# Side-chain swaps in a nanobody against Fc receptor-like protein 5

The target is Fc receptor-like protein 5 from the fish group Percomorphaceae, and the sequence used may be a single domain of it. The site lies mostly on β-strands and mixes aromatic, aliphatic, polar and charged side chains.

Target sequence: MKATALRIRLLMKVLVVQLAQVQNSYCAQDNGAAFPRVLPNRLQFFEYEFISFNCEFGGSAEWRVMRTLQEITPTNISNWETSAGSGTINPAFSSDSGEYWCEDGDGHRSNALNISVTAGSVILESPVHVTDGDHVTLKCQKKKDSGHPIAEFYKDGLHIKTVYEGNMVISNVSASDEGLYKCYISGAGESPESWLTVRGET

Starting nanobody: EVQLVESGGGVVQPGGSLRLSCAASGFTFSTYNDDWYRQAAGIERELIATIYSNGNTAYVDSVKGRFTISRDNSENTMYLQMNSLRAEDTGLYYCARRTFDDEMKLYWGQGTLVTVSS

Computed backbone of the complex, before any changes:
């Protein structure tokens, strides 16, 4: 039945994201690895925003900002500029969605950011990562700032909460809060999906 | 072809009740959220109630306590029970279905008219 196939497809989508995270952790993870600093400090953006990345860990400029785009696109995109320890996207397009990380001259890698640029009208603001026991705020943001309509939050394809001010707080996060999040606003649509990573104490 | 068909609209006095139905057909998905919207003359459609795939419900403040959304999955039908109706509830009522595959898709019914006249 087609309904079963769609459930299998959703589960495979979640599984692929989880396997990619596990492989990344297993092969590339080291303790305390940093993320690029991103400004604005979020993972989802509307098209035409200005996005900057900084890889100056401890003030060194040896690191470079690297990326792998989610979609196969033509090369020679003039909106991506890099220099010592930094990179900028101006203006951002949906084709700039992908993984962004820092890499030094010896091939050491930071953790990667999954950046989403949407042509839609809704983004989910979520932290890059959280530590077990933190309080986390997820914000569902509409492109036109015309009030705070009802926002719906989803985890792994299932509705978890509806709020009237666009924010959902997860108190005392744990490993069970890790997963694939998105939000929806009536009349504006849904955000891209974003994985919330919960790091354990070391 | 997917289809949503509303029924149950009509004319009612203030304080009265109506039950709207939305019959769904042609959908192959098993995971969906269903909504009721209303549209008063000269105003954009507004969301008023939602029933989620897990059975949770949500309502706007103006209908909380007066309206109840429900769904019978075996009949492929959702309902809106409207009690204590007011003049400002007058409008065209639409059901909608949001399905989830690669992307969310929103499907609309044709609408059923509710008139609350004093």
């Amino acid at each position: 039945m087609k309904a079963t196939a769609l459930r299998i497809r959703l589960l495979m989508k979640v599984l692929v994201v989880q396997l990619a995270q596990v492989q990344n952790s297993y092969c590339a993870q080291d303790n305390g690895a940093a993320f690029p600093r991103v400004l604005p400090n979020r993972l989802q953006f509307f098209e035409y925003e200005f996005i900057s990345f900084n890889c100056e860990f401890g003030g060194s400029a040896e690191w470079r900002v690297m990326r792998t785009l989610q979609e196969i696109t033509p090369t020679n995109i003039s909106n991506w500029e890099t220099s010592a320890g930094s990179g900028t996207i101006n203006p951002a397009f949906s084709s700039d969605s992908g993984e962004y990380w820092c890499e030094d001259g010896d091939g050491h890698r930071s953790n990667a950011l999954n950046i989403s640029v949407t042509a839609g009208s809704v983004i989910l603001e979520s932290p890059v990562h959280v530590t077990d026991g933190d309080h986390v705020t997820l914000k569902c943001q509409k492109k036109k700032d015309s009030g705070h309509p009802i926002a719906e939050f989803y985890k792994d394809g299932l509705h978890i909460k509806t709020v009237y001010e666009g924010n959902m707080v997860i108190s005392n996060v744990s490993a069970s809060d890790e997963g694939l999040y998105k939000c929806y606003i009536s009349g504006a649509g849904e955000s891209p999906e974003s994985w919330l990573t919960v790091r354990g104490e070391t | 072809e997917v289809q949503l068909v509303e029924s149950g609209g009509g004319v009612v006095q203030p304080g009265g009740s109506l039950r709207l139905s939305c019959a769904a057909s042609g959908f192959t998905f098993s995971t969906y959220n269903d909504d009721w919207y209303r549209q008063a003359a000269g105003i954009e459609r507004e969301l008023i109630a939602t029933i989620y795939s897990n059975g949770n419900t949500a309502y706007v403040d103006s209908v909380k306590g007066r309206f109840t959304i429900s769904r019978d999955n075996s009949e492929n039908t959702m309902y809106l029970q409207m009690n204590s109706l007011r003049a400002e509830d007058t409008g065209l009522y639409y059901c909608a279905r949001r399905t989830f595959d690669d992307e969310m898709k929103l499907y609309w019914g044709q609408g059923t008219l509710v008139t609350v006249s004093s």

All structures and binding outcomes here are computed predictions, not measurements. Residues are numbered sequentially along each chain, not by an antibody scheme.

The target's strands present E152, Y154, L158, H159, I160, T162, K182, Y184 and E190, while its loops add I150, Y164 and S186. Of the nanobody's binding loops, CDR1 reaches target Y154, CDR2 lies along H159 and T162, and CDR3 meets E152, Y154 and Y184. Each candidate is made from, and compared with, the working design, meaning the best sequence so far.

1. Once T28→W and Y52→R are in the sequence, predicted affinity is lower. Binder T28, in CDR1, has no stable contact, but Y52 in CDR2 hydrogen-bonds to target E152 and T162 and rests against E152 and H159. Arginine could in principle pair with the glutamate, but it lacks tyrosine's ring and hydroxyl. That loss is a plausible cause, although the candidate cannot be placed reliably on the target and the swaps are not separated.

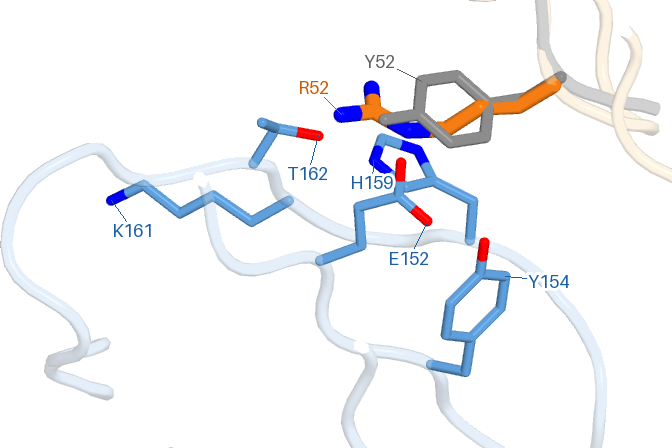
Y52→R laid onto the earlier pose, with the old side chain gray, the new one orange, and target E152, Y154, H159, K161 and T162 blue. Dashes in these pictures mark polar contacts in a single prediction; only those that persist from model to model count as bonds in the text.

2. At first reading, R98→H with E103→D seems to hurt predicted binding. In CDR3, R98 forms a salt bridge with target E152, hydrogen-bonds to Y154 and lies against Y184, whereas binder E103 only grazes target E190. Histidine is shorter than arginine and mostly uncharged, so the salt bridge is a likely casualty. No dependable model of the new complex confirms this.

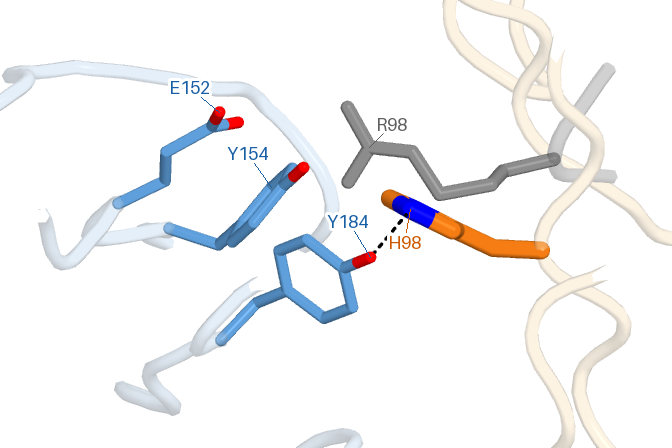
R98→H with target E152, Y154 and Y184.

3. If N56→T were made, modeled binding would probably be compromised. This CDR2 asparagine only brushes target H159, and the threonine variant has no trustworthy pose. So slight a contact does not explain the loss. The starting sequence remains the working design.

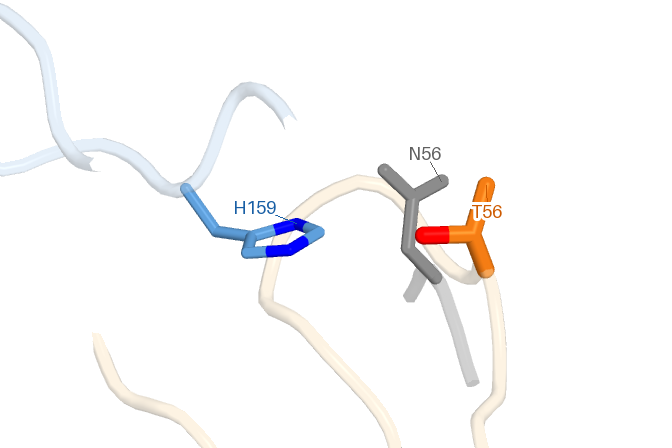
N56→T beside target H159.

4. One would expect the M104→K variant to bind more tightly than the working design. In CDR3, the methionine rests on target Y184, while the lysine finds no lasting partner. The nanobody shifts, however, and its N56 now hydrogen-bonds to the backbone and side chain of target H159. Binder D35 also leaves the vicinity of the like-charged target E152, while framework Y37 and L47 lose their hold on target S186. The benefit therefore appears indirect, and K104 is carried forward.

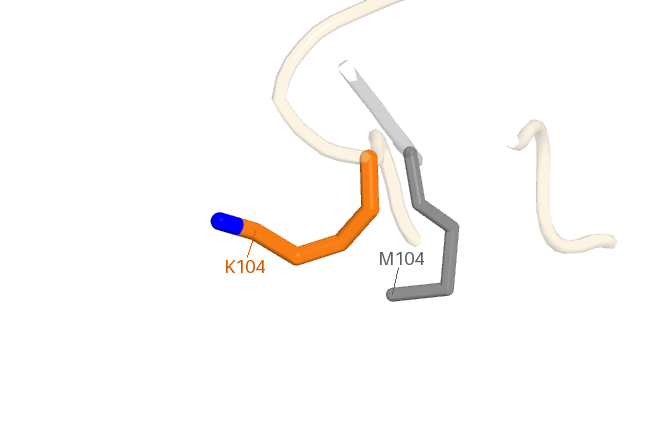
M104→K, with the old binder laid onto the new pose.

5. The modeling suggests that N56→L greatly loosens binding. In the working design, binder N56 is hydrogen-bonded to target H159. Leucine is similar in size, but its side chain can neither donate nor accept a hydrogen bond. The new pose is uncertain, so the need for a polar group here is an inference.

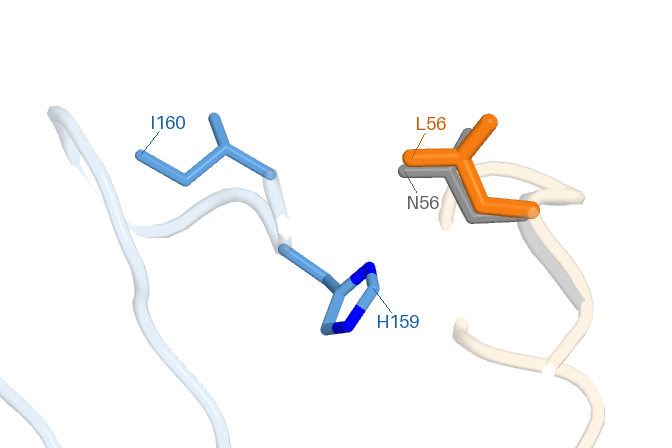
N56→L laid onto the earlier pose, near target H159 and I160.

6. Applied together, N56→W and F100→M are predicted to be strongly detrimental. Tryptophan puts a bulky ring in place of the amide that engages target H159, while F100, in CDR3, has only glancing contact with target Y154 and E190 to lose. No reliable complex emerges. The earlier swaps at position 56 cast suspicion on the tryptophan, but this pair cannot settle the matter.

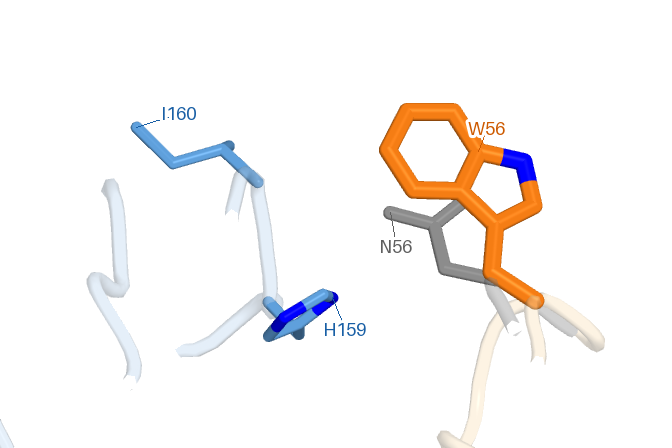
N56→W with target H159 and I160.

7. With N54→R in the sequence, affinity is predicted to be far lower. Binder N54, in CDR2, hydrogen-bonds to the backbone of target H159. A backbone group has little freedom to move toward a new partner, and the long, charged arginine may be unable to meet it. The model offers no firm placement to check this against.

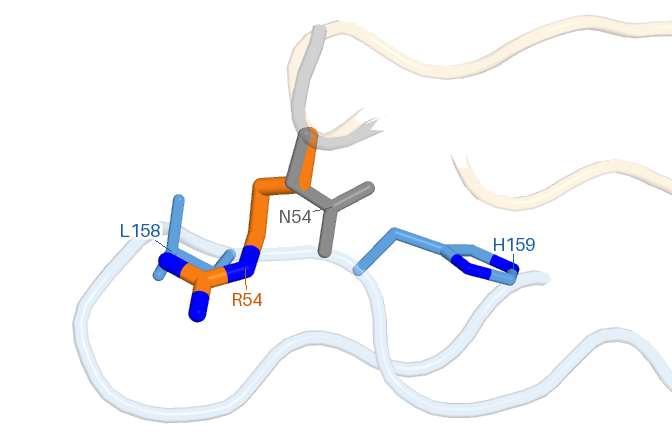
N54→R laid onto the earlier pose, beside target L158 and H159.

8. In the prediction, R98→K with F100→I seems to hurt binding badly. Binder R98 holds the salt bridge to target E152, and F100 skims target Y154 and E190. Lysine keeps the charge but lacks arginine's flat guanidinium group, which pairs well with a carboxylate. Charge alone may be insufficient, though the pose is unresolved and the isoleucine may share the blame.

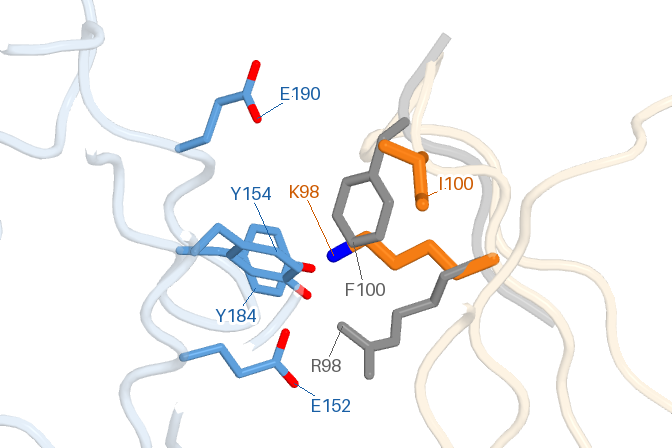
R98→K and F100→I laid onto the earlier pose, with target E152, Y154, Y184 and E190.

9. If R98→H were made alone, computed binding would probably be severely compromised. This isolates a swap from candidate 2, now in the presence of K104. Again no convincing pose results. Every replacement tried at position 98 fits the idea that target E152 calls for arginine's combination of reach, shape and charge.

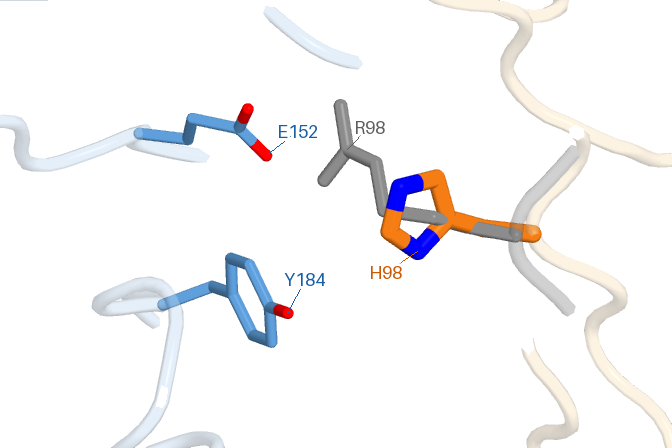
R98→H laid onto the earlier pose, with target E152 and Y184.

10. One would expect the Y52→L variant to bind far more weakly than the working design. The binder's tyrosine both hydrogen-bonds to target E152 and T162 and packs against E152 and H159. Leucine offers hydrophobic bulk without a flat face or a hydroxyl. Its contacts cannot be assigned, but together with candidate 1 the result suggests that this position needs tyrosine's dual character.

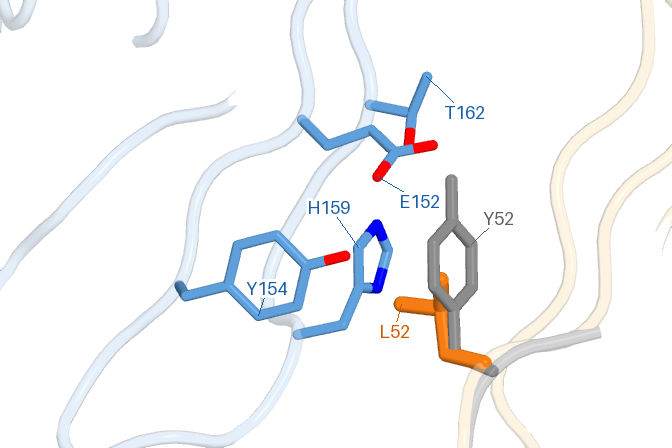
Y52→L laid onto the earlier pose, among target E152, Y154, H159 and T162.

11. The modeling suggests that N54→F with A58→V loosens binding greatly. Phenylalanine cannot reproduce the amide's bond to the backbone of target H159, and valine adds a branched side chain where the CDR2 alanine touches target T162. Without a credible pose or separate swaps, the loss cannot be divided between them.

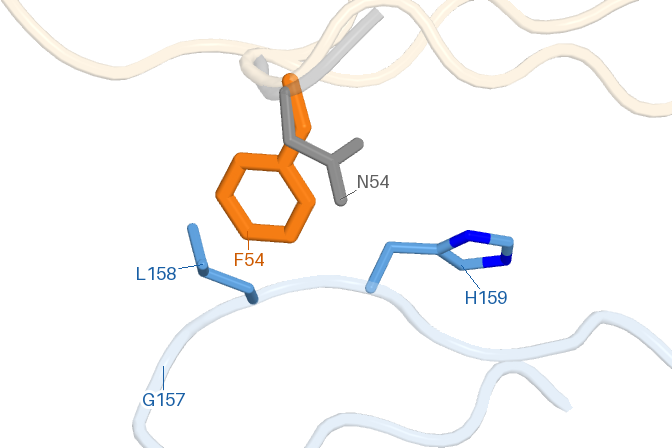
N54→F laid onto the earlier pose, near target G157, L158 and H159.

12. Applied to this binder, N54→S with Y59→E is predicted to be highly detrimental. Serine is polar but may be too short to reach the backbone of target H159. Binder Y59 bonds to target Y164 through its own backbone, which glutamate retains, though trading a ring for a charge could disturb CDR2. The pose is uncertain, and either swap may be responsible. The working design still carries only M104→K.

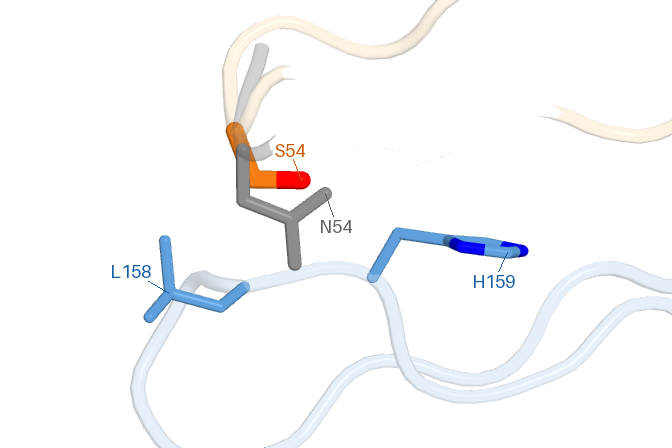
N54→S with target L158 and H159.

13. Once A58→F is in the sequence, predicted affinity is far higher. Alanine reaches only target T162, whereas the phenyl ring lies against I150, T162 and Y164. Binder D61, in the framework, also gains packing and a backbone hydrogen bond with target Y164. The ring probably covers a largely nonpolar patch that a methyl group leaves open. F58 joins the working design.

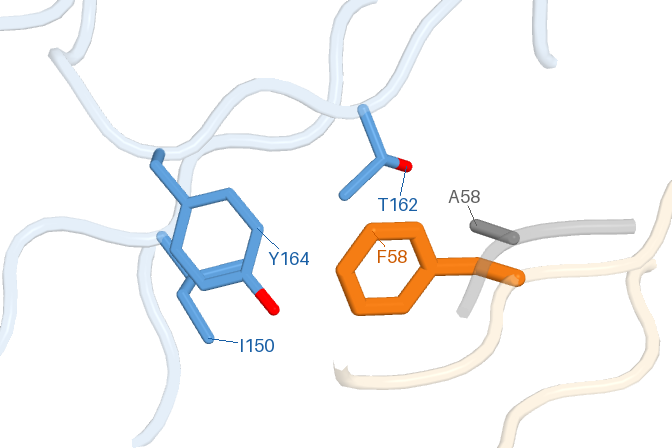
A58→F with target I150, T162 and Y164.

14. At first reading, N54→Q seems roughly neutral for predicted binding. Glutamine keeps the amide and its bond to the backbone of target H159. The pose shifts: binder Y52 gains a hydrogen bond to H159, while binder N56 loses its packing on that histidine and its bond to the backbone there. These changes appear to cancel, and the working design keeps N54.

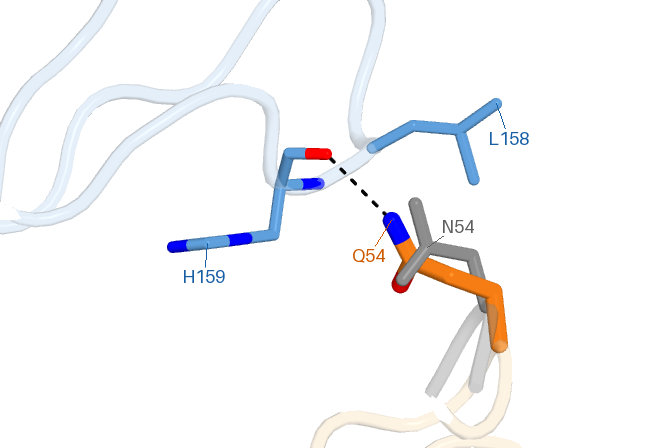
N54→Q beside target L158 and H159.

15. If F100→M and L106→E were made, modeled binding would probably be improved. Binder F100 has by now no consistent contact, whereas the flexible methionine settles against target Y154. Position 106, also in CDR3, makes no lasting contact as either residue, and binder K104 gains packing on target E190. The methionine's contact is a tempting explanation, but neither swap is tested alone, and M100 also appears in the much weaker prediction for candidate 6. Both swaps are kept.

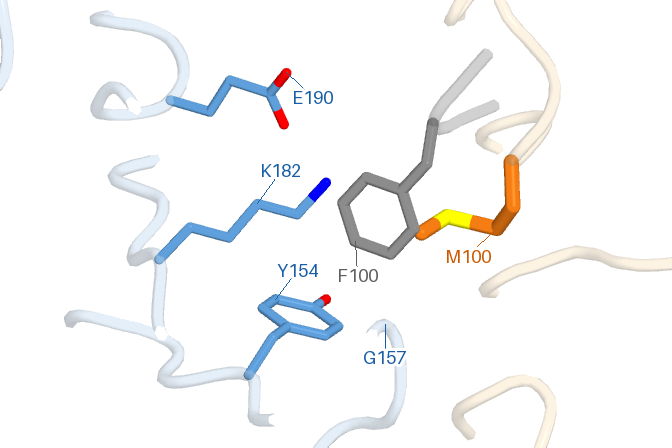
F100→M with target Y154, G157, K182 and E190.

Candidate 15 is the best design overall, carrying A58→F, F100→M, M104→K and L106→E. It is predicted to bind far better than the start, and its interface is modeled with confidence.

Final nanobody: EVQLVESGGGVVQPGGSLRLSCAASGFTFSTYNDDWYRQAAGIERELIATIYSNGNTFYVDSVKGRFTISRDNSENTMYLQMNSLRAEDTGLYYCARRTMDDEKKEYWGQGTLVTVSS

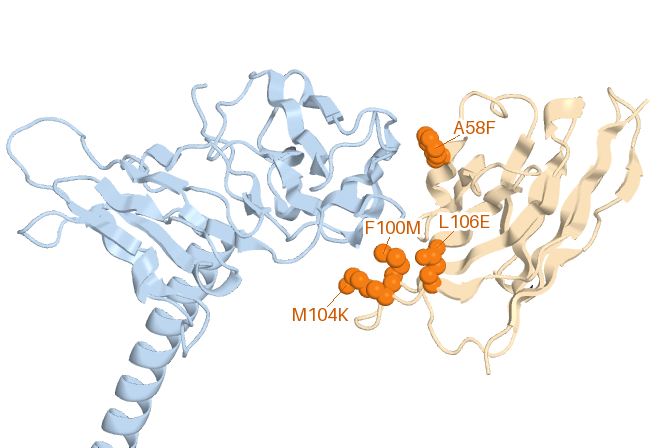
The final complex, with the target pale blue, the binder pale orange, and side chains that differ from the start as orange spheres.

Against this target, the predictions favor a CDR2 that combines aromatic rings with amides. Binder Y52 spans target E152, H159 and T162, and F58 covers the patch formed by target I150, T162 and Y164. Target H159 is best served by asparagine at binder position 56 and asparagine or glutamine at 54.

In CDR3, they favor arginine at 98, paired with target E152 and resting on Y184, along with K104 and the combination of M100 and E106. In the final model, K104 forms a salt bridge with target E190, despite lying near the like-charged target K182. Binder N33 and Y37 hydrogen-bond to target Y154 and S186 respectively, and binder D35 again sits close to target E152, but these binder positions are untested.

The predictions argue against replacing the binder's Y52 or R98, and against giving up the amide at 54 or 56. Added bulk is favored at 58, where a ring finds target surface to cover, but not where it removes a hydrogen bond to target H159.